Mutating a minibinder against a NADAR domain-containing protein

The target is a NADAR domain-containing protein from Eubacteriales, possibly a single domain of it: MVSDQHREVIDRFTGPYAFLSNFHPCRVTFYGMTFPSVEAAFQAAKCADHRDRAQFLAMTPEQAKRRGRQIRMRDDWDARKRTIMHNLLVHKFSENPDLIPKLLATGGAVLVEGNTWHDNYWGCCTCSRCGGRRGRNNLGRMLMELRADYMASYKEDGRT

The starting minibinder has this sequence: RESRSARRRKYKRFMARIAKFLRRLYRRMRRRSDDGDADDDDDQEVPDFRPSIRALLAYIARL

Here is the predicted structure of the unmutated complex.
Amino acid sequence: MVSDQHREVIDRFTGPYAFLSNFHPCRVTFYGMTFPSVEAAFQAAKCADHRDRAQFLAMTPEQAKRRGRQIRMRDDWDARKRTIMHNLLVHKFSENPDLIPKLLATGGAVLVEGNTWHDNYWGCCTCSRCGGRRGRNNLGRMLMELRADYMASYKEDGRT
Amino acid sequence: RESRSARRRKYKRFMARIAKFLRRLYRRMRRRSDDGDADDDDDQEVPDFRPSIRALLAYIARL
Repeated sequence: MVSDQHREVIDRFTGPYAFLSNFHPCRVTFYGMTFPSVEAAFQAAKCADHRDRAQFLAMTPEQAKRRGRQIRMRDDWDARKRTIMHNLLVHKFSENPDLIPKLLATGGAVLVEGNTWHDNYWGCCTCSRCGGRRGRNNLGRMLMELRADYMASYKEDGRT
Repeated sequence: RESRSARRRKYKRFMARIAKFLRRLYRRMRRRSDDGDADDDDDQEVPDFRPSIRALLAYIARL
């Protein structure tokens, strides 16, 4: 009955769902600085030399991603990147709270960061080379976790 | 049928619960950092959600 669910899938963070992308312009405060996107803050967080972080304050997401491939990466990046992304997403929605109703409006849909640039850690690449592989979709999973946390907060309002 | 006023009050209460959730999350993550074993020498970052909490409270005040 209720177990036979056809879940809607949102697998491109574009158009009405562009706000789910790390490239979406928004204020994200991290390291005492306010970055113009999650992408800029994420690339700044990779820097082994903390003095390199401030350059990302003035970058578009595209510039930040490109520059992030050139900096010296901190040794513990793989161990920390998931926690850093989670914290940045909390900042994103808390500092841009008009995005919270938009996230809730996705209901129970599966959120998948579809891409064609071979990112199978944060999303799911759909290119022909990657087509037989299932991406880990860590970004989509974290967004769905936050959605669930906000939904739980909403339902608690009706208990009192 | 719910009035506009009632929907706004529900939304405001909901956003206040989001702020409360964020405070609890911040306290929990700080406790984990403080209780760390020899990990205090670790390069692990503890998030500071205080600016986010302030931003959310300011937003709520404008509703």

All structures here are computational predictions, and each mutation's effect is judged from the modelled interface rather than measured.

The first variant, L25F, is predicted to be neutral relative to the starting design, which remains the reference. Leu25, in the binder's first helix, rests against target Val90, whereas phenylalanine meets target His86 instead. The larger side chain seems to trade one contact for another of similar worth.

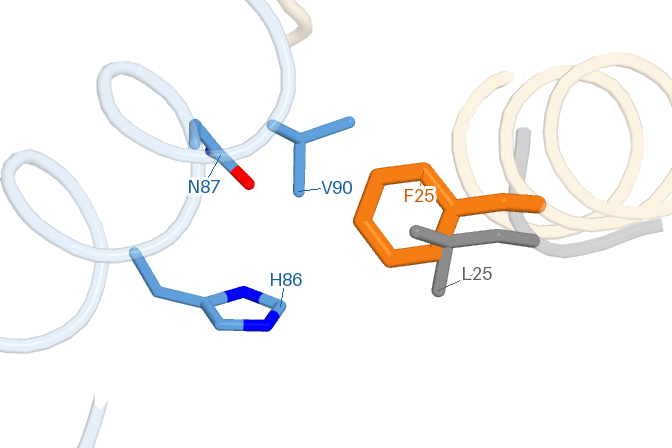
L25F is shown near target His86, Asn87 and Val90, with the old side chain in gray, the new one in orange and target residues in blue. In every panel, a dashed line is a polar contact in that particular model; a bond that most other predictions lack is treated as absent in the text.

F14Y+D42G+D48A is predicted to be strongly deleterious. In the reference, Phe14 of the first helix nestles among target Ile100, Leu104 and Tyr154. In the binder's loop, Asp42 forms a salt bridge with target Arg80, and Asp48 grazes target His91. The variant cannot be placed reliably on the target. A hydroxyl in a nonpolar patch and a lost charge pair are both plausible causes.

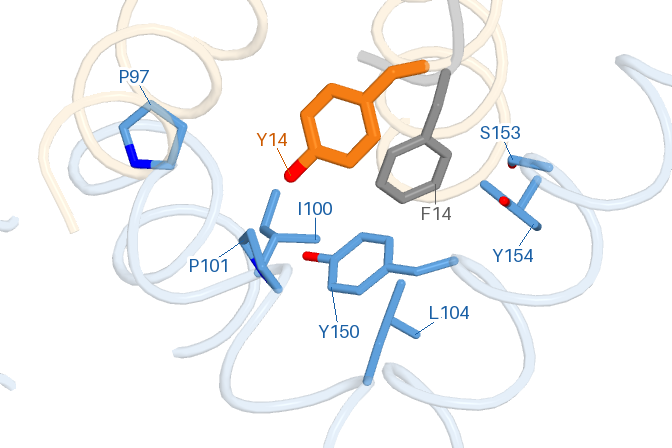
F14Y is overlaid on the reference pose among target Ile100, Leu104 and Tyr154.

For L25F+F49V+A55R, the predicted effect is strongly deleterious. Besides changing Leu25, it shrinks loop residue Phe49, which lies against target Asn87, Val90 and His91, and enlarges Ala55, which touches target Glu95 from the second helix. No dependable binding mode emerges. Since L25F alone makes little difference, suspicion falls on the other two mutations.

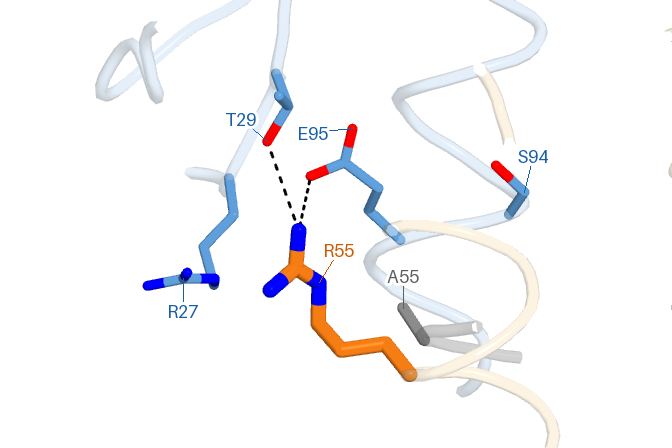
A55R is shown with target Arg27, Thr29, Ser94 and Glu95.

P51V is predicted to be highly deleterious. Pro51 sits near the start of the binder's second helix, against target Thr29, and with valine the docking becomes uncertain. Proline restricts the backbone and suits a helix's first turn, so it may supply a geometry that valine cannot, despite their similar size.

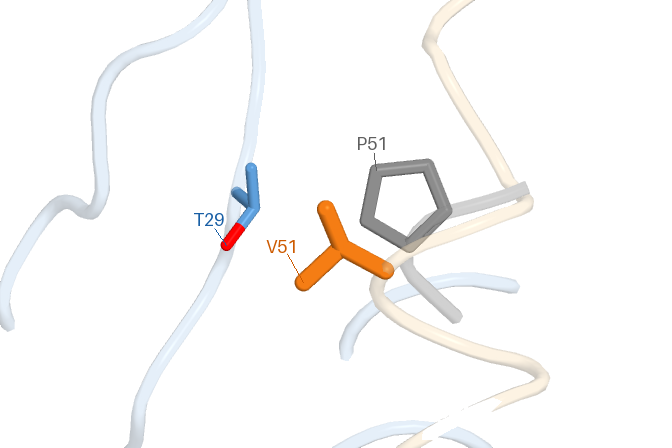
P51V appears beside target Thr29.

On its own, F49V is predicted to be strongly deleterious. The binder's aromatic ring spans Asn87, Val90 and His91 along a target helix, and without it the model settles on no clear arrangement. Valine is also hydrophobic, but probably too short to cover that surface. This mutation could be enough to explain the result for L25F+F49V+A55R.

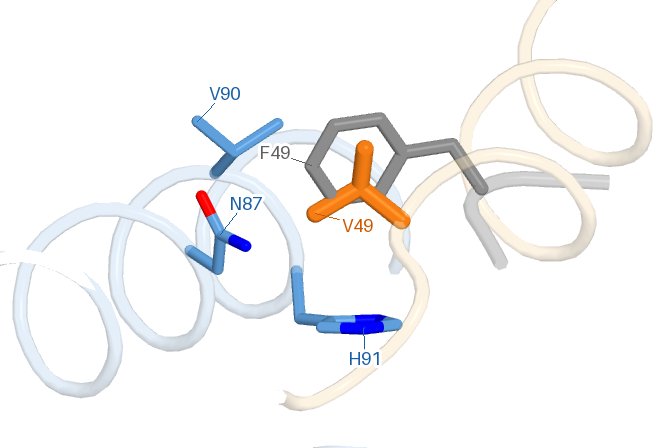
F49V is shown against target Asn87, Val90 and His91.

The combination Y11A+P47R+F49V is predicted to be markedly deleterious. Tyr11 in the first helix normally meets target Pro101, and Pro47 in the loop meets target Asn87. None of the three new residues keeps a stable contact, and the binder shifts. Its Phe21, Leu22 and Tyr26 pick up target Ser153, Ser94 and Val90, respectively, while its Ser52 loses hydrogen bonds to target His91 and Glu95. The new contacts evidently do not compensate. With F49V present, the cost of the other mutations is unknown.

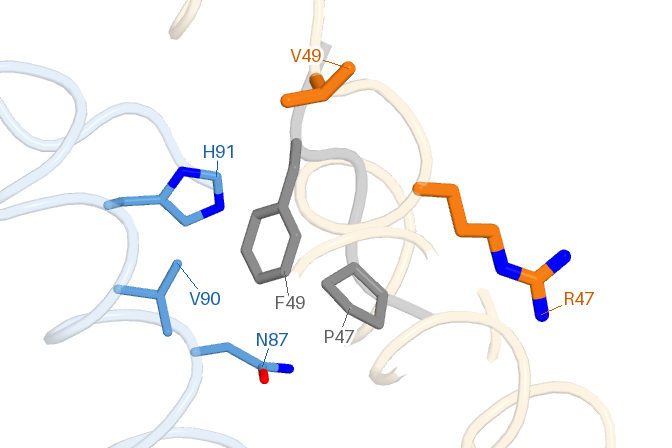
F49V and P47R are drawn with target Asn87, Val90 and His91.

D37G is predicted to be neutral and is not kept. Neither aspartate nor glycine at this loop position holds on to the target, which may be why removing the charge matters little. Elsewhere, binder Phe21 loses its contact with target Tyr150 at no evident cost.

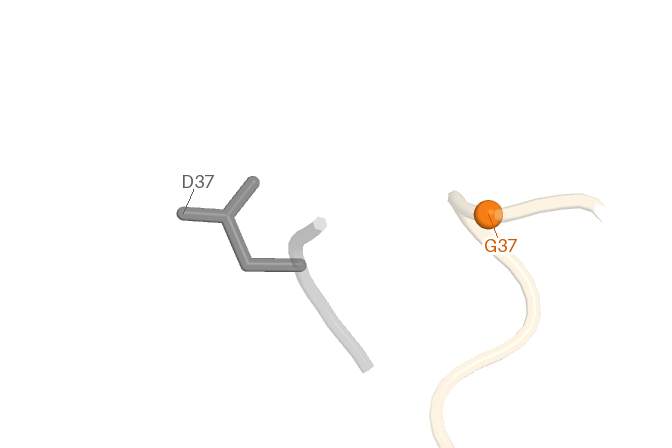
D37G is shown with the old binder overlaid on the new pose and no target residue close enough to draw.

A strongly deleterious effect is predicted for R17N+I18Q+F21G. All three positions lie in the first helix. Binder Arg17 forms a salt bridge with target Glu156 and a hydrogen bond to its backbone, Ile18 leans on target Tyr150, and Phe21 covers target Asp149 and Tyr150. The variant has no well-defined placement, perhaps because it gives up charge and nonpolar surface together, while glycine also tends to loosen helices.

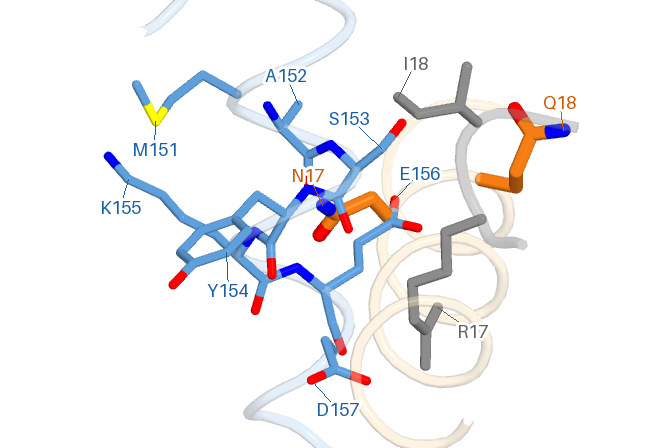
R17N and I18Q are overlaid on the reference pose near target Ser153, Tyr154, Glu156 and Asp157.

I18K+F21Y+D42W is predicted to be severely deleterious. It puts a charge where binder Ile18 meets target Tyr150, adds a hydroxyl to the neighboring ring, and removes the loop's salt bridge to target Arg80. Burying lysine is a likely penalty, but the modelled complex is too uncertain to identify a cause.

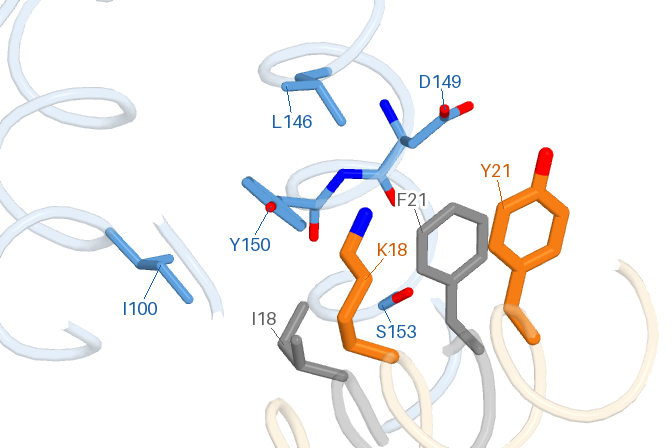
I18K and F21Y are overlaid on the reference pose beside target Ile100, Asp149 and Tyr150.

With D48F+S52Y+L56Y, the prediction is strongly deleterious. Loop residue Asp48 only brushes target His91, but in the second helix Ser52 hydrogen-bonds to target His91 and Glu95, and Leu56 sits against target Pro97. The variant finds no convincing fit. Bulky rings may crowd this face, and tyrosine would hold its hydroxyl much farther from the backbone than serine does.

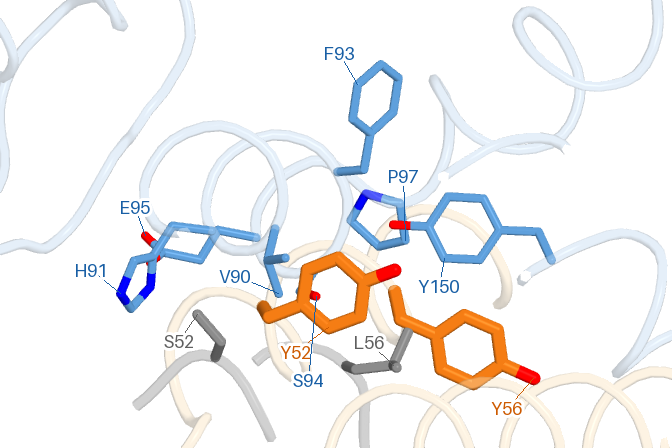
S52Y and L56Y are overlaid on the reference pose near target His91, Glu95 and Pro97.

The single mutation A55D is predicted to be strongly deleterious. The methyl group of binder Ala55 lies against target Glu95, and with aspartate there the binder lacks a reliable position. A small, uncharged side chain appears to suit this close approach, whereas a carboxylate adds bulk and probably repels the glutamate.

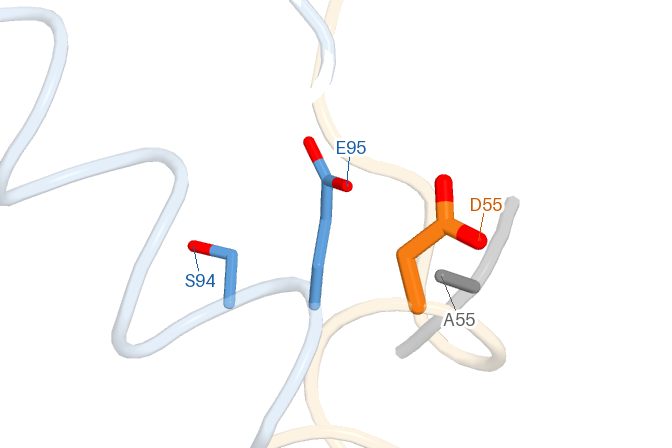
A55D is overlaid on the reference pose next to target Ser94 and Glu95.

A6G+F21L+R32H is predicted to be beneficial, and this variant becomes the reference. Of these first-helix positions, only 21 contacts the target consistently before the change. Phenylalanine lies against target Asp149 and Tyr150, while leucine just skims Asp149 and Ser153. Elsewhere, binder Met15 gains a contact with target Ile100, and binder Gln44 a hydrogen bond to target His50. The smaller residue may let the helix settle better, but no mutation can be credited individually.

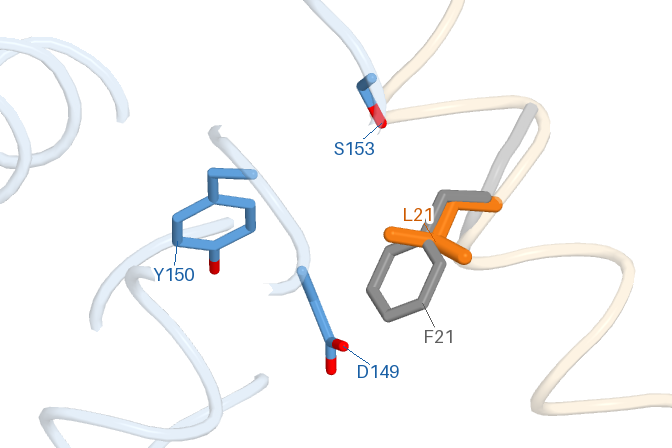
F21L is shown with target Asp149, Tyr150 and Ser153.

Against the new reference, Y11R+R24P+E45Q is predicted to be highly deleterious. It replaces the binder ring that rests on target Pro101 and neutralizes loop residue Glu45, the salt-bridge partner of target Arg74. Binder Arg24 has no lasting contact, but proline there could disrupt the first helix. Any of these might explain why the variant does not dock reliably.

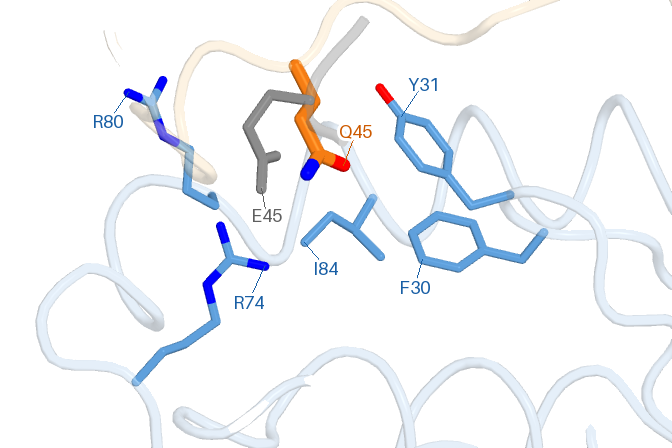
E45Q is overlaid on the reference pose near target Tyr31, Arg74 and Arg80.

R17Y+R24Y+L56N is predicted to be strongly deleterious. In the current reference, binder Arg17 pairs with target Asp157 and hydrogen-bonds to the backbone of target Ser153, while binder Leu56 meets target Ser94 and Pro97. The variant's placement is unresolved. Tyrosine cannot replace the charge, and asparagine offers less nonpolar surface, so these changes seem likelier causes than R24Y, which replaces no regular contact.

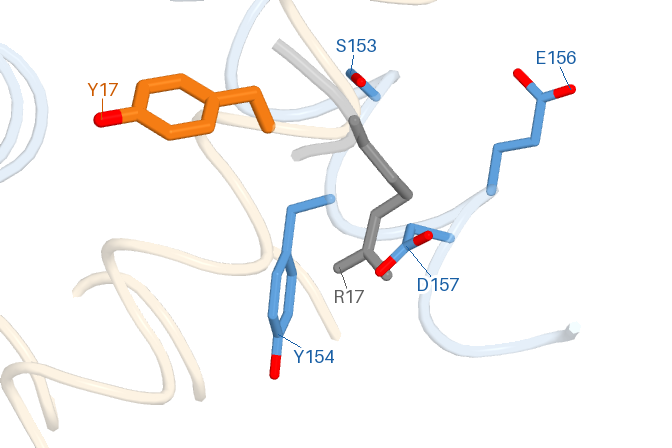
R17Y appears with target Ser153, Tyr154, Glu156 and Asp157.

For F14L+R17A+E45K, the predicted outcome is severely deleterious. Binder Phe14 now fits among target Ile100, Leu104, Tyr150, Ser153 and Tyr154, a site that leucine would fill less fully. Alanine removes the charge facing target Asp157, and lysine puts a positive charge opposite target Arg74. No trustworthy complex results, possibly because separate parts of the interface suffer at once.

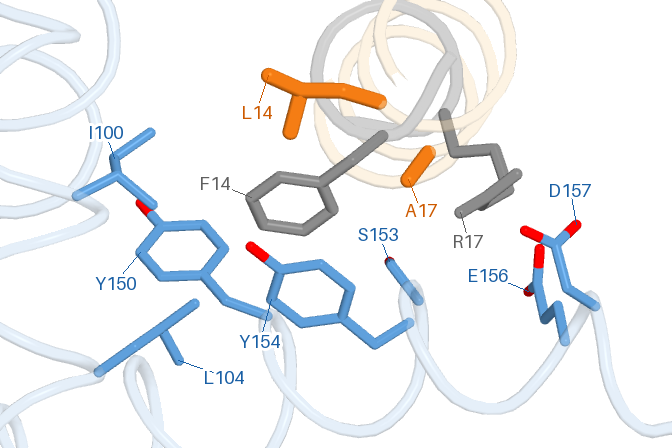
R17A and F14L are overlaid on the reference pose among target Ile100, Leu104, Tyr154, Glu156 and Asp157.

F14K+D43T+D48E is predicted to be strongly deleterious. The loop changes look mild, since binder Asp43 has no regular partner and Asp48, at the fringe of target His91, is replaced by another acid. Lysine in the largely hydrophobic site of Phe14 is the likeliest reason the docking becomes uncertain, although it is not tested alone.

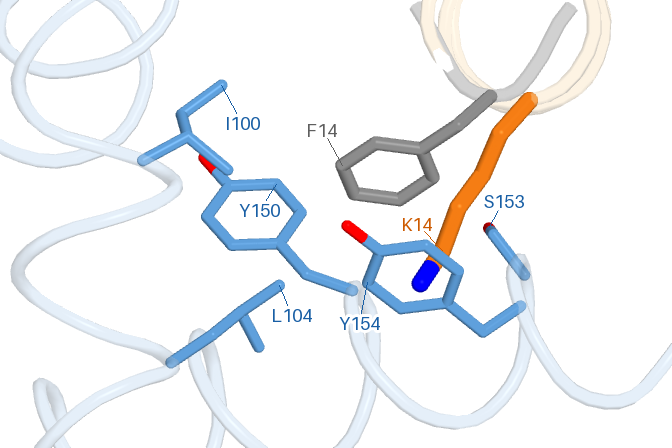
F14K is overlaid on the reference pose among target Ile100, Leu104, Tyr150 and Tyr154.

Y26H is predicted to be beneficial and joins the reference. Neither tyrosine nor the smaller, more polar histidine at this first-helix position makes a persistent contact with the target, so the contacts do not explain the gain.

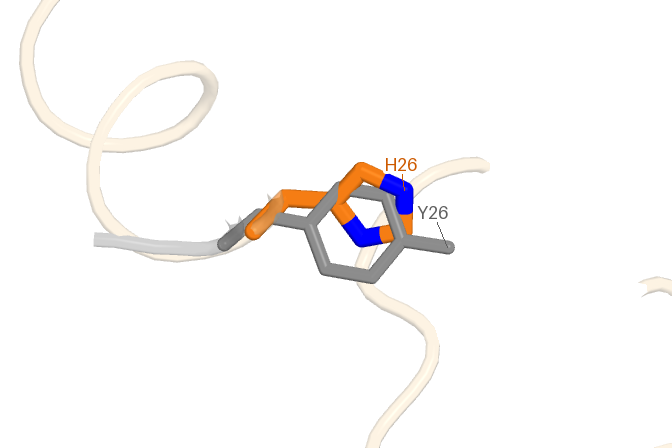
Y26H is shown with no target residue near enough to draw.

The prediction for I18V is neutral, so isoleucine stays. Both side chains reach target Tyr150 from the first helix. Valine is a carbon smaller but still branched and nonpolar, which appears sufficient here. The earlier glutamine and lysine lack that character, though both come with other mutations.

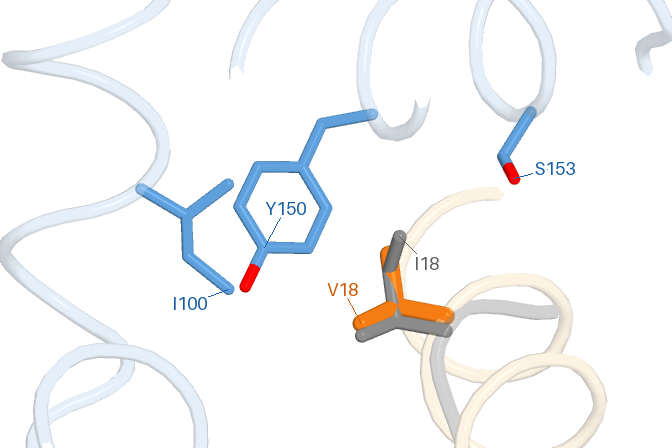
I18V is drawn with target Ile100, Tyr150 and Ser153.

E2K+L22P+Q44M is predicted to be strongly deleterious. Glu2, near the binder's amino terminus, has no stable partner, Leu22 lightly touches target Val90 and Ser94, and Gln44 in the loop lies against target Tyr31. The variant has no dependable binding mode. Proline may break the first helix because it lacks a backbone hydrogen-bond donor, although the other mutations could contribute.

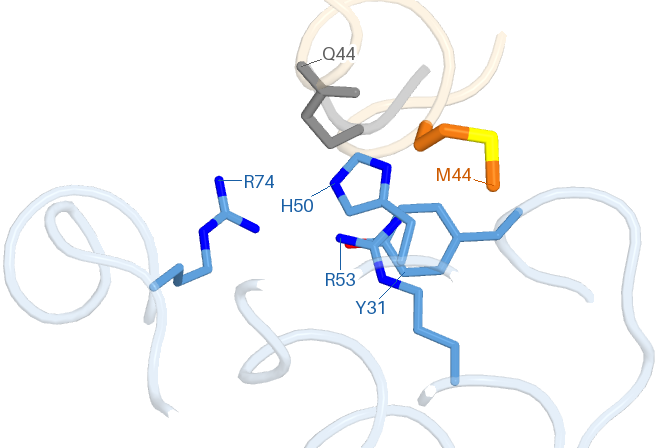
Q44M is shown with target Tyr31, His50, Arg53 and Arg74.

The best design carries A6G+F21L+Y26H+R32H, a set predicted to be strongly beneficial relative to the start, and its interface is modelled with confidence. Its sequence is: RESRSGRRRKYKRFMARIAKLLRRLHRRMRRHSDDGDADDDDDQEVPDFRPSIRALLAYIARL

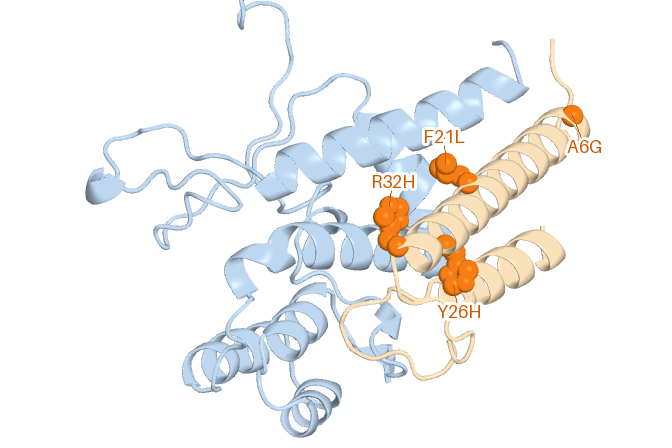
The whole final complex shows the target in pale blue and the binder in pale orange, with side chains that differ from the start as orange spheres.

The predictions favor a binder that engages this target with both helices and the loop between them. The clearest evidence comes from single mutations, which support a large aromatic residue at binder position 49 against target Asn87, Val90 and His91, proline at 51 beside target Thr29, and a small, uncharged residue at 55 next to target Glu95.

Combined mutations and modelled contacts suggest the rest. The first helix favors phenylalanine at 14 in the patch around target Ile100, Leu104 and Tyr154, a branched nonpolar residue at 18 against target Tyr150, and Tyr11 and Met15 over target Pro101. The second favors a small hydrogen-bonding residue at 52 for target His91 and Glu95, with Leu56 and Tyr59 covering target Pro97. Charges are complementary: binder Arg13 and Arg17 face the acidic Glu156 and Asp157 region of the target, and binder Glu45 pairs with target Arg74.

The predictions argue against shrinking Phe49, replacing Pro51 or placing an acid at 55 and, less directly, against charges in hydrophobic sites, bulk at 52 and proline in the middle of the first helix. Positions 25 and 37 tolerate the single changes tried. The predicted gains come from mutations at the edge of the interface or away from it, with the central side chains preserved.